# Side-chain changes in a minibinder against UPF0235 protein HY564_01710

The binder covered a patch of the bacterial UPF0235 protein HY564_01710 where the end of a helix runs into a loop beside several strands. This surface offers aromatic and aliphatic side chains for packing, backbone groups for hydrogen bonding, and an acidic residue in the loop.

Target sequence: MKLFITAKPSSKKESVEKIDSAHFVVRVKAPAREGKGNKAVIRALAGYFDVAQSQIEIVSGIASRKKTVRLNVRA

Starting binder, 84 residues: SLRRVARRMKREGKGLRNGEARRIATEELPALILKAAKLPSPDEALTFFASPFHKARQKFPGDPQVRRFFHRFLREIKRALFGQ

Backbone model:
Amino acid sequence: MKLFITAKPSSKKESVEKIDSAHFVVRVKAPAREGKGNKAVIRALAGYFDVAQSQIEIVSGIASRKKTVRLNVRA
Amino acid sequence: SLRRVARRMKREGKGLRNGEARRIATEELPALILKAAKLPSPDEALTFFASPFHKARQKFPGDPQVRRFFHRFLREIKRALFGQ
């Protein structure tokens, strides 16, 4: 399923907040640099949904605070 | 089914030693599971559950009984939504 993520890098605390059924705000301590922030977002979402990190893929917005993520829930 | 998961969670939650976790497991979360059974899709139901289960798991970080309980039931919910 697709999720819309607003990433807030360089935050004091890490969190995942649901805005609505498909939109989440993800705060991470990692900086906004591509790769570091993205890895932190994937890890935070994996913990939130209790899934493996390999089940989370950033499908668009790799260099943007506004990202689209695919969550592959095990069938 | 989600209704069976809700009934089992309520029944098994009575065995939790932590009183607040017991209330959440027997009252709050089963009611939310029943509400989610009326949602139009499994994806919407999962995003509905993830928030309250995440909060519950974070409330009791030093209690392995509670952590295992909520972890197991989140897995059962995901199985009921996507594994049948």
């Amino acid at each position: 399923m697709k999720l819309f993520i607003t990433a807030k890098p360089s935050s004091k605390k890490e969190s995942v907040e649901k805005i609505d059924s498909a939109h989440f705000v993800v705060r991470v301590k990692a900086p906004a640099r591509e790769g570091k922030g993205n890895k932190a977002v994937i890890r935070a979402l994996a913990g939130y949904f209790d899934v493996a990190q390999s089940q989370i893929e950033i499908v668009s917005g790799i260099a943007s605070r506004k990202k689209t993520v695919r969550l592959n829930v095990r069938a | 089914s989600l209704r069976r998961v809700a009934r089992r969670m309520k029944r098994e939650g009575k065995g939790l030693r932590n009183g607040e976790a017991r209330r959440i497991a027997t009252e709050e979360l089963p009611a939310l599971i029943l509400k989610a059974a009326k949602l139009p899709s499994p994806d919407e139901a999962l995003t509905f559950f993830a928030s309250p289960f995440h909060k519950a798991r974070q409330k009791f970080p030093g209690d392995p009984q509670v952590r295992r309980f909520f972890h197991r039931f989140l897995r059962e919910i995901k199985r009921a939504l996507f594994g049948q």

Helix 3 of the binder lay across the target's helical residues Tyr48 and Phe49 and reached its Met1, Lys18, Ser21 and Phe24. Helix 4 met the target's loop residues Asp50 and Val73. Each mutant was compared with the template, meaning the best design up to that point. All structures and outcomes were computed, and none was confirmed by experiment.

## His54→Val

Binder His54, in helix 3, rested against target Tyr48. With valine in its place the design ranked worse, and the template was kept. No reliable binding arrangement emerged, but a short, branched side chain probably cannot meet the tyrosine as a histidine ring does.

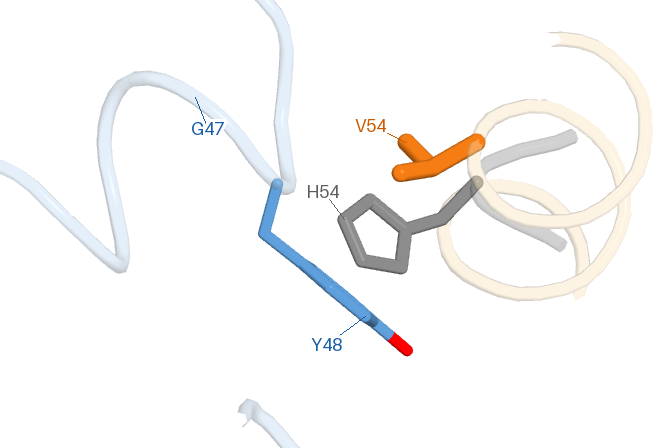
His54→Val laid onto the template's pose near target Gly47 and Tyr48, with the old side chain gray, the new one orange and target residues blue. Here and below, any dashes link polar atoms that lie close in one sampled model; only those that persist from model to model count as bonds in the text.

## Phe82→His

In helix 4, binder Phe82 leaned on target Val73. The histidine mutant ranked worse and was set aside. Its position on the target was uncertain. Histidine keeps a ring but is smaller and more polar, which likely makes it a poorer partner for valine.

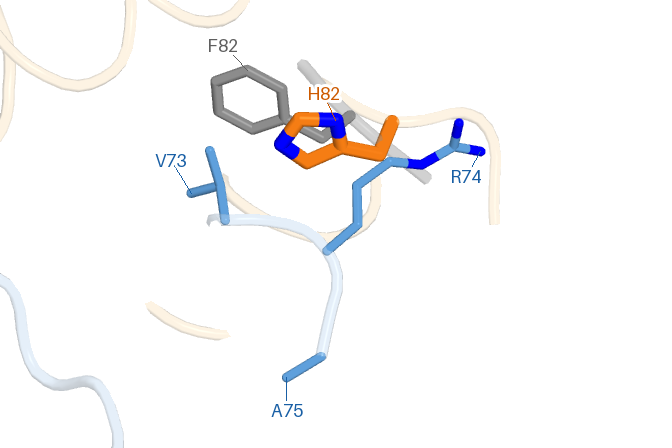
Phe82→His beside target Val73, Arg74 and Ala75.

## Ser51→Gly

Binder Ser51, in helix 3, hydrogen-bonded through its backbone to target Tyr48. Glycine ranked far better, and this mutant became the template. The backbone bond remained, and binder Arg57 gained a hydrogen bond to the backbone of target Gly47. Glycine usually costs a helix some stability, but here the absence of a side chain may have let the binder seat more favorably against the target helix.

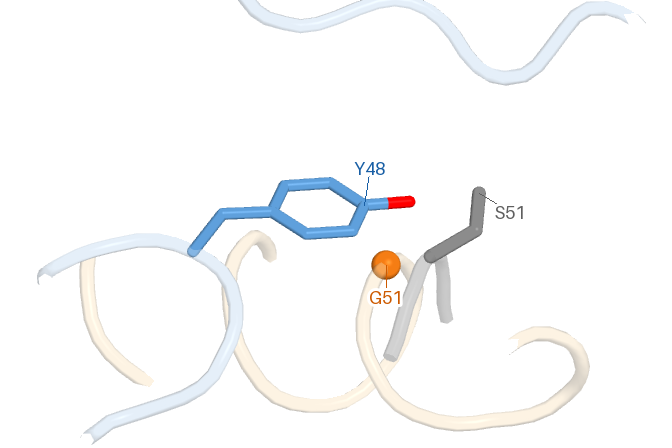
Ser51→Gly next to target Tyr48.

## His54→Asp

In the Gly51 template, binder His54 both touched target Tyr48 and hydrogen-bonded to the backbone of target Gly47. Aspartate ranked far worse and was dropped. The mutant could not be placed with confidence. A carboxylate has no ring and normally cannot donate a hydrogen bond, so it probably filled neither role.

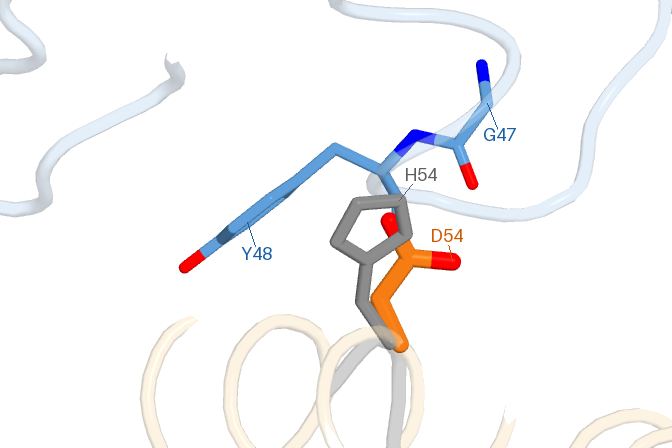
His54→Asp overlaid on the template's pose, with target Gly47 and Tyr48.

## Asp43→Gly

Binder Asp43, in helix 3, lay against target Met1. Changing it to glycine left the ranking about level, so the template kept aspartate. Glycine only grazed the methionine, and binder Leu46 and Thr47 lost contact with it, while binder Arg57 and Lys78 gained salt bridges to target Asp50. Either the methionine contacts mattered little or the gains offset their loss.

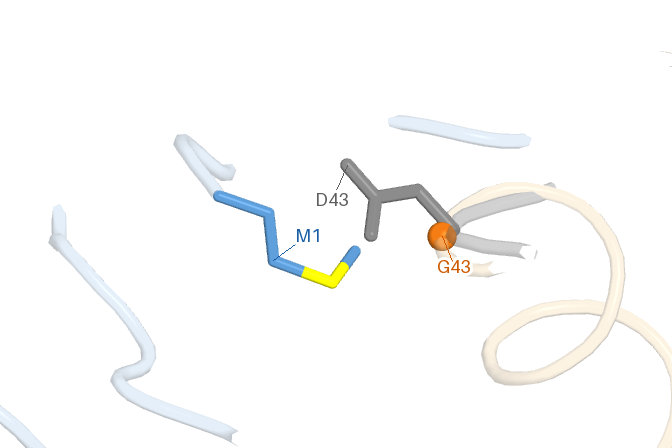
Asp43→Gly beside target Met1.

## Lys78→Tyr

From helix 4, binder Lys78 hydrogen-bonded to the backbone of target Phe49 and Asp50. The tyrosine mutant ranked better and was carried forward. Tyr78 kept the bond to target Phe49 and packed against target Val51 and Val73. Binder Arg75 gained a salt bridge to target Asp50 and a hydrogen bond to its backbone, although binder Thr47 lost contact with target Met1. Tyrosine seems suited to this mixed site, offering a ring to the valines and a hydroxyl to the backbone.

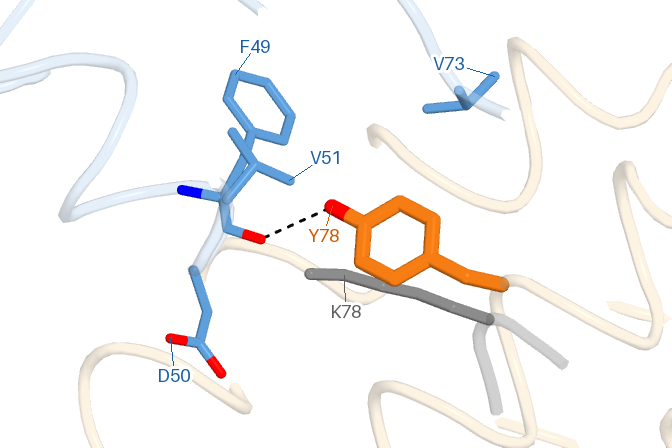
Lys78→Tyr among target Phe49, Asp50, Val51 and Val73.

## Gly83→Ile

Binder Gly83, in the loop after helix 4, had no lasting contact with the target. Isoleucine ranked worse, and glycine stayed. The new side chain touched target Ala75, and binder Leu46 reached target Val73, so the contacts do not explain the decline. The end of the helix may need a backbone shape that glycine adopts more easily.

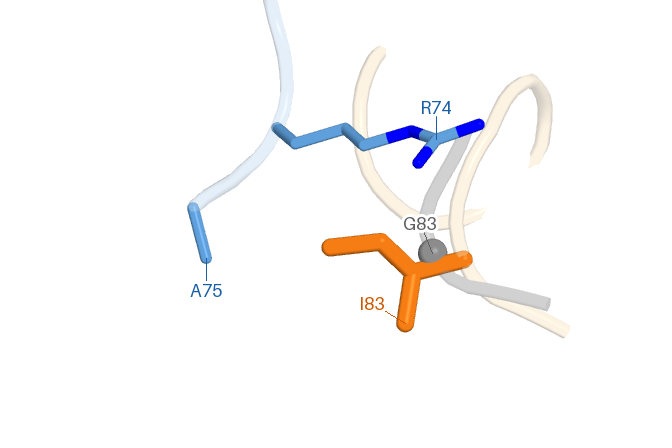
Gly83→Ile near target Arg74 and Ala75.

## Gly51→Asp

Binder Gly51 met target Tyr48 through a backbone hydrogen bond. Putting aspartate there gave a mutant that ranked worse and was not kept. Asp51 hydrogen-bonded to the tyrosine and pressed against it, and binder Leu46 and Phe82 added packing. However, binder His54 lost its bond to target Gly47, and binder Arg75 its salt bridge to target Asp50. The added side chain may have shifted the binder away from more valuable contacts.

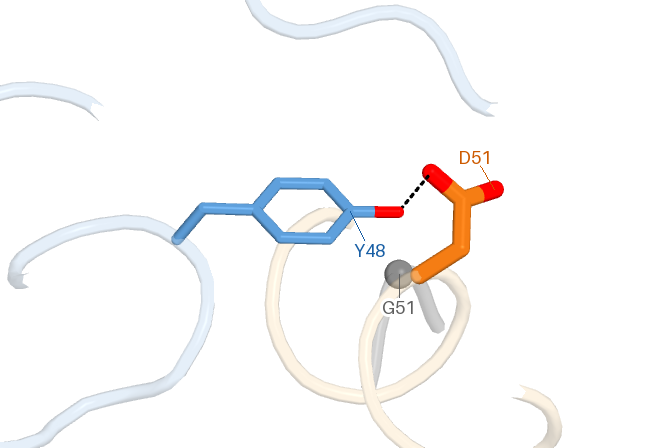
Gly51→Asp next to target Tyr48.

## His54→Asp with Tyr78 present

Binder His54 still bonded to the backbone of target Gly47 and rested on target Tyr48. In this background aspartate ranked far worse, leaving the template unchanged. Again no dependable complex was predicted. Binder Tyr78 apparently could not make up for the histidine, and a negative charge may be unwelcome near the carbonyl oxygens at the end of the target helix.

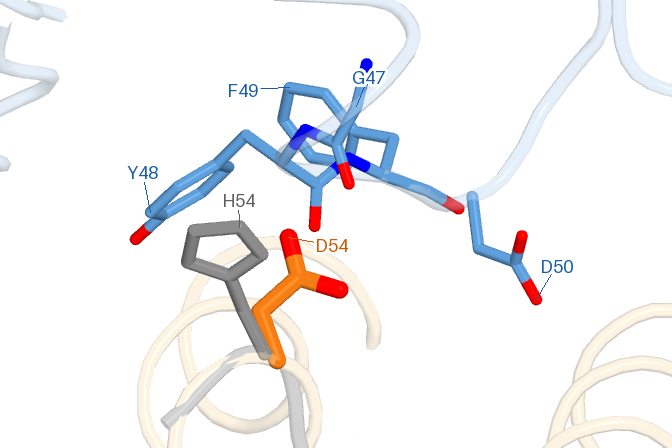
His54→Asp laid onto the template's pose, with target Gly47, Tyr48, Phe49 and Asp50.

## Gly51→Ser

This mutation restored the starting serine at binder Gly51, whose backbone bonded to target Tyr48. It ranked far worse, so glycine remained. Serine preserved that bond, but binder His54 lost its bond to target Gly47. A small shift of helix 3 is plausible, though the contacts do not show why serine cost more than aspartate.

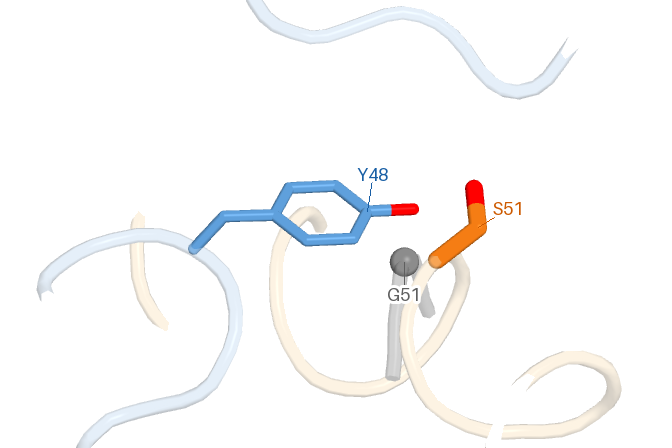
Gly51→Ser beside target Tyr48.

## Leu46→Phe

Binder Leu46, in helix 3, sat against target Phe49. The phenylalanine mutant ranked worse and went no further. Its ring reached target Met1, Phe49, Leu71 and Val73, yet the salt bridge between binder Arg75 and target Asp50 disappeared. Extra bulk in this hydrophobic patch may have disturbed the fit of helix 4.

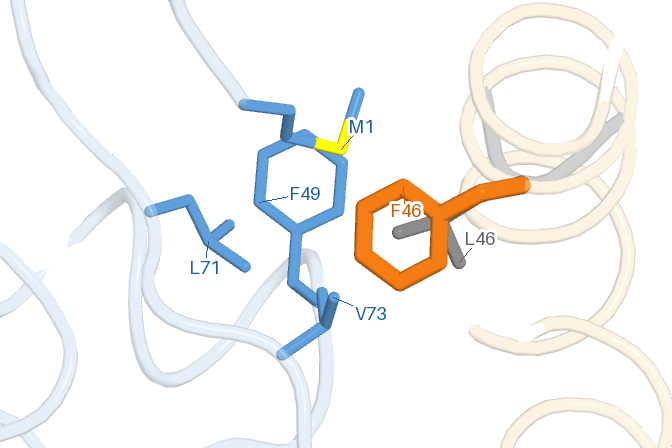
Leu46→Phe among target Met1, Phe49, Leu71 and Val73.

## Arg75→Val

Binder Arg75, in helix 4, engaged target Asp50 through packing, a salt bridge and a hydrogen bond to its backbone. With valine the design ranked far worse, and arginine was retained. Val75 made no consistent contact with the target, presumably because it lacked both the reach and the positive charge.

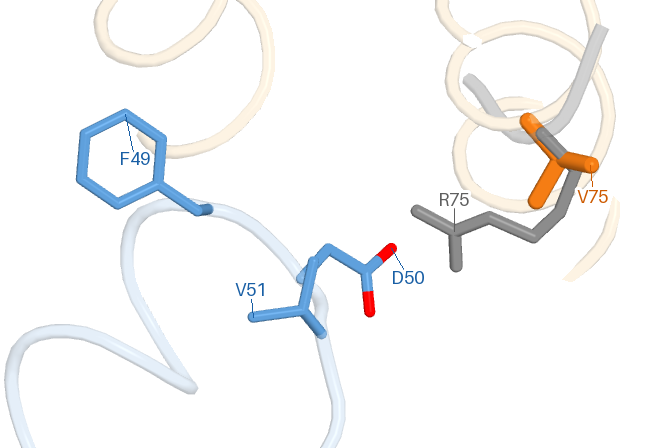
Arg75→Val near target Phe49, Asp50 and Val51.

## Leu74→Met

Also in helix 4, binder Leu74 touched target Asp50. Methionine ranked better and joined Gly51 and Tyr78 in the template. It touched the same aspartate, while binder Thr47 gained contact with target Phe49. The local contacts offer little explanation, but a flexible, unbranched side chain may have let the surfaces settle together more easily.

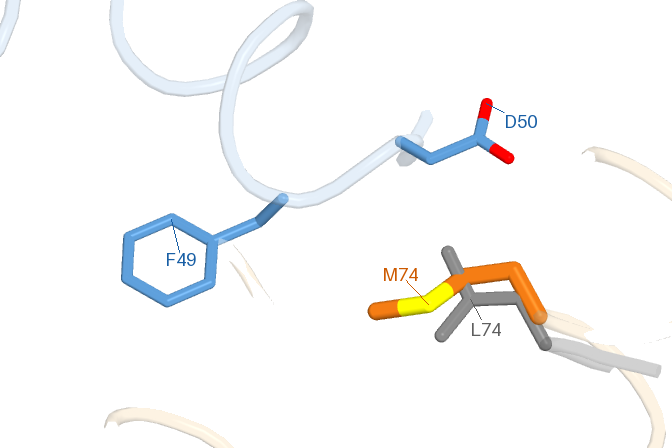
Leu74→Met beside target Phe49 and Asp50.

## Arg57→Ile

From helix 3, binder Arg57 hydrogen-bonded to the backbone of target Gly47 and Tyr48, and lay against target Asp50 in a salt bridge. Isoleucine ranked far worse and was discarded. The predicted placement became unreliable, likely because a hydrocarbon side chain can supply none of those polar interactions.

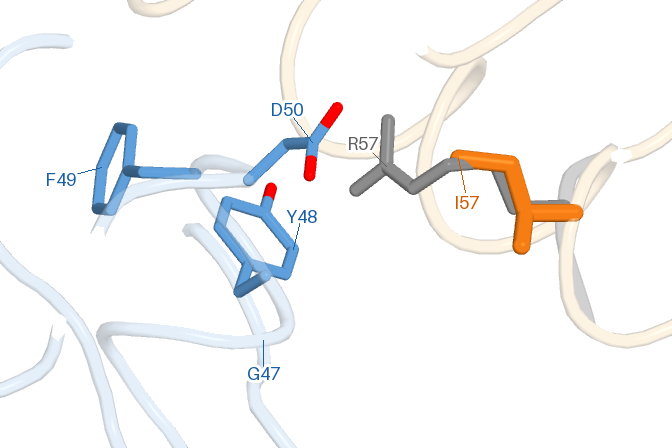
Arg57→Ile overlaid on the template's pose, with target Gly47, Tyr48, Phe49 and Asp50.

## Gly51→Trp

Binder Gly51, still bonded through its backbone to target Tyr48, was changed to tryptophan. The mutant ranked worse, and the template stood. Trp51 packed against the tyrosine without the hydrogen bond, and binder Thr47 lost contact with target Phe49. The ring's packing may have partly repaid the cost of having a side chain here, since the penalty at this position did not follow size.

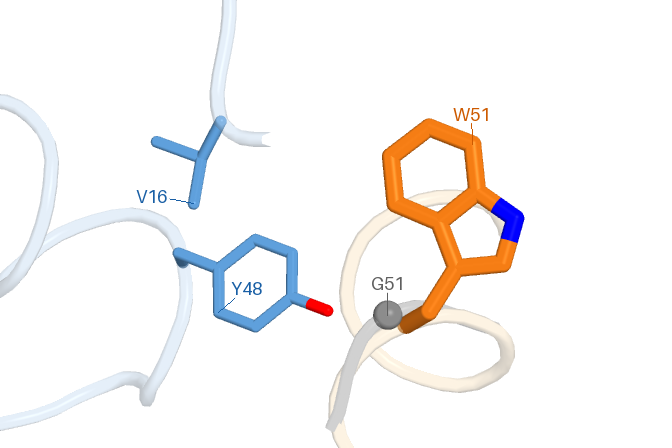
Gly51→Trp near target Val16 and Tyr48.

## Leu46→Phe with Met74 present

In the Met74 template, binder Leu46 contacted target Met1 and Phe49. Phenylalanine ranked worse here too, so leucine stayed. The ring added target Leu71, and binder Tyr78 gained a hydrogen bond to target Gln55. However, binder Thr47 lost its backbone bond to target Lys18, and binder Arg75 lost its packing and salt bridge with target Asp50. That bridge vanished in both backgrounds, suggesting it was worth more than the added hydrophobic contact.

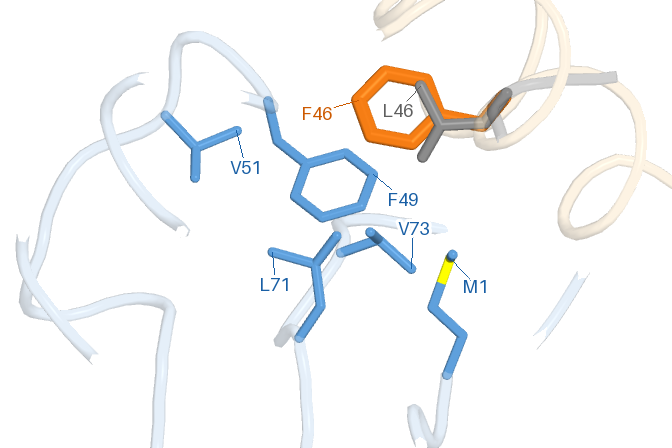
Leu46→Phe among target Met1, Phe49, Val51, Leu71 and Val73.

## Arg57→Ser

Binder Arg57 linked the backbone of target Gly47 and Tyr48 with the side chain of target Asp50. The serine mutant ranked far worse and was not adopted. As with isoleucine, no trustworthy arrangement resulted. Polarity alone seems insufficient at a position that probably needs arginine's length, charge and multiple hydrogen-bond donors.

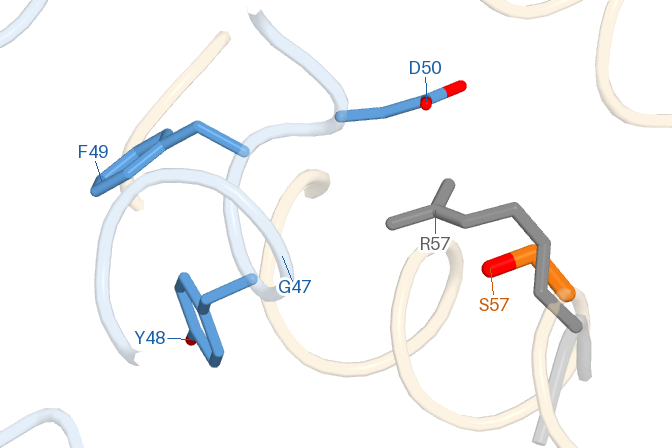
Arg57→Ser laid onto the template's pose, with target Gly47, Tyr48, Phe49 and Asp50.

## Ser51→Gly/Leu74→Met/Lys78→Tyr

The best design overall carried Ser51→Gly/Leu74→Met/Lys78→Tyr. It ranked far better than the start, and its interface was predicted with confidence.

Final sequence: SLRRVARRMKREGKGLRNGEARRIATEELPALILKAAKLPSPDEALTFFAGPFHKARQKFPGDPQVRRFFHRFMREIYRALFGQ

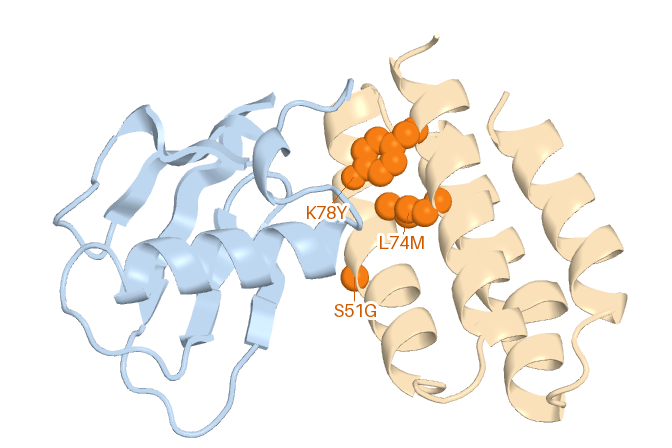
The whole final complex, with the target pale blue, the binder pale orange and the side chains that differ from the start as orange spheres.

## What this target wants from a binder

The predictions favored a polar network around the end of the target's helix and its Asp50. Binder His54 supplied a ring against target Tyr48 and a bond to the Gly47 backbone, while binder Arg57 and Arg75 brought long, positive side chains to target Asp50 from separate helices. Every replacement tried at these positions ranked worse, most of them far worse. Beside target Tyr48, glycine was preferred at binder position 51 over serine, aspartate and tryptophan.

Around that network, the predictions favored well-fitted hydrophobic groups: binder Leu46 against target Met1 and Phe49, binder Tyr78 against target Val51 and Val73, and binder Phe82 against that same Val73. Flexible methionine was preferred to leucine at binder position 74. Binder Asp43 tolerated glycine, while binder Thr47, Ala50 and His71 made contacts but were never varied.

The rankings argued against an acid at binder position 54, short neutral residues at 57 or 75, histidine at 82, and added bulk at 46, 51 or 83. Extra packing alone was a poor guide to predicted binding, especially when it came at the expense of hydrogen bonds to the target's helix or a salt bridge to its Asp50.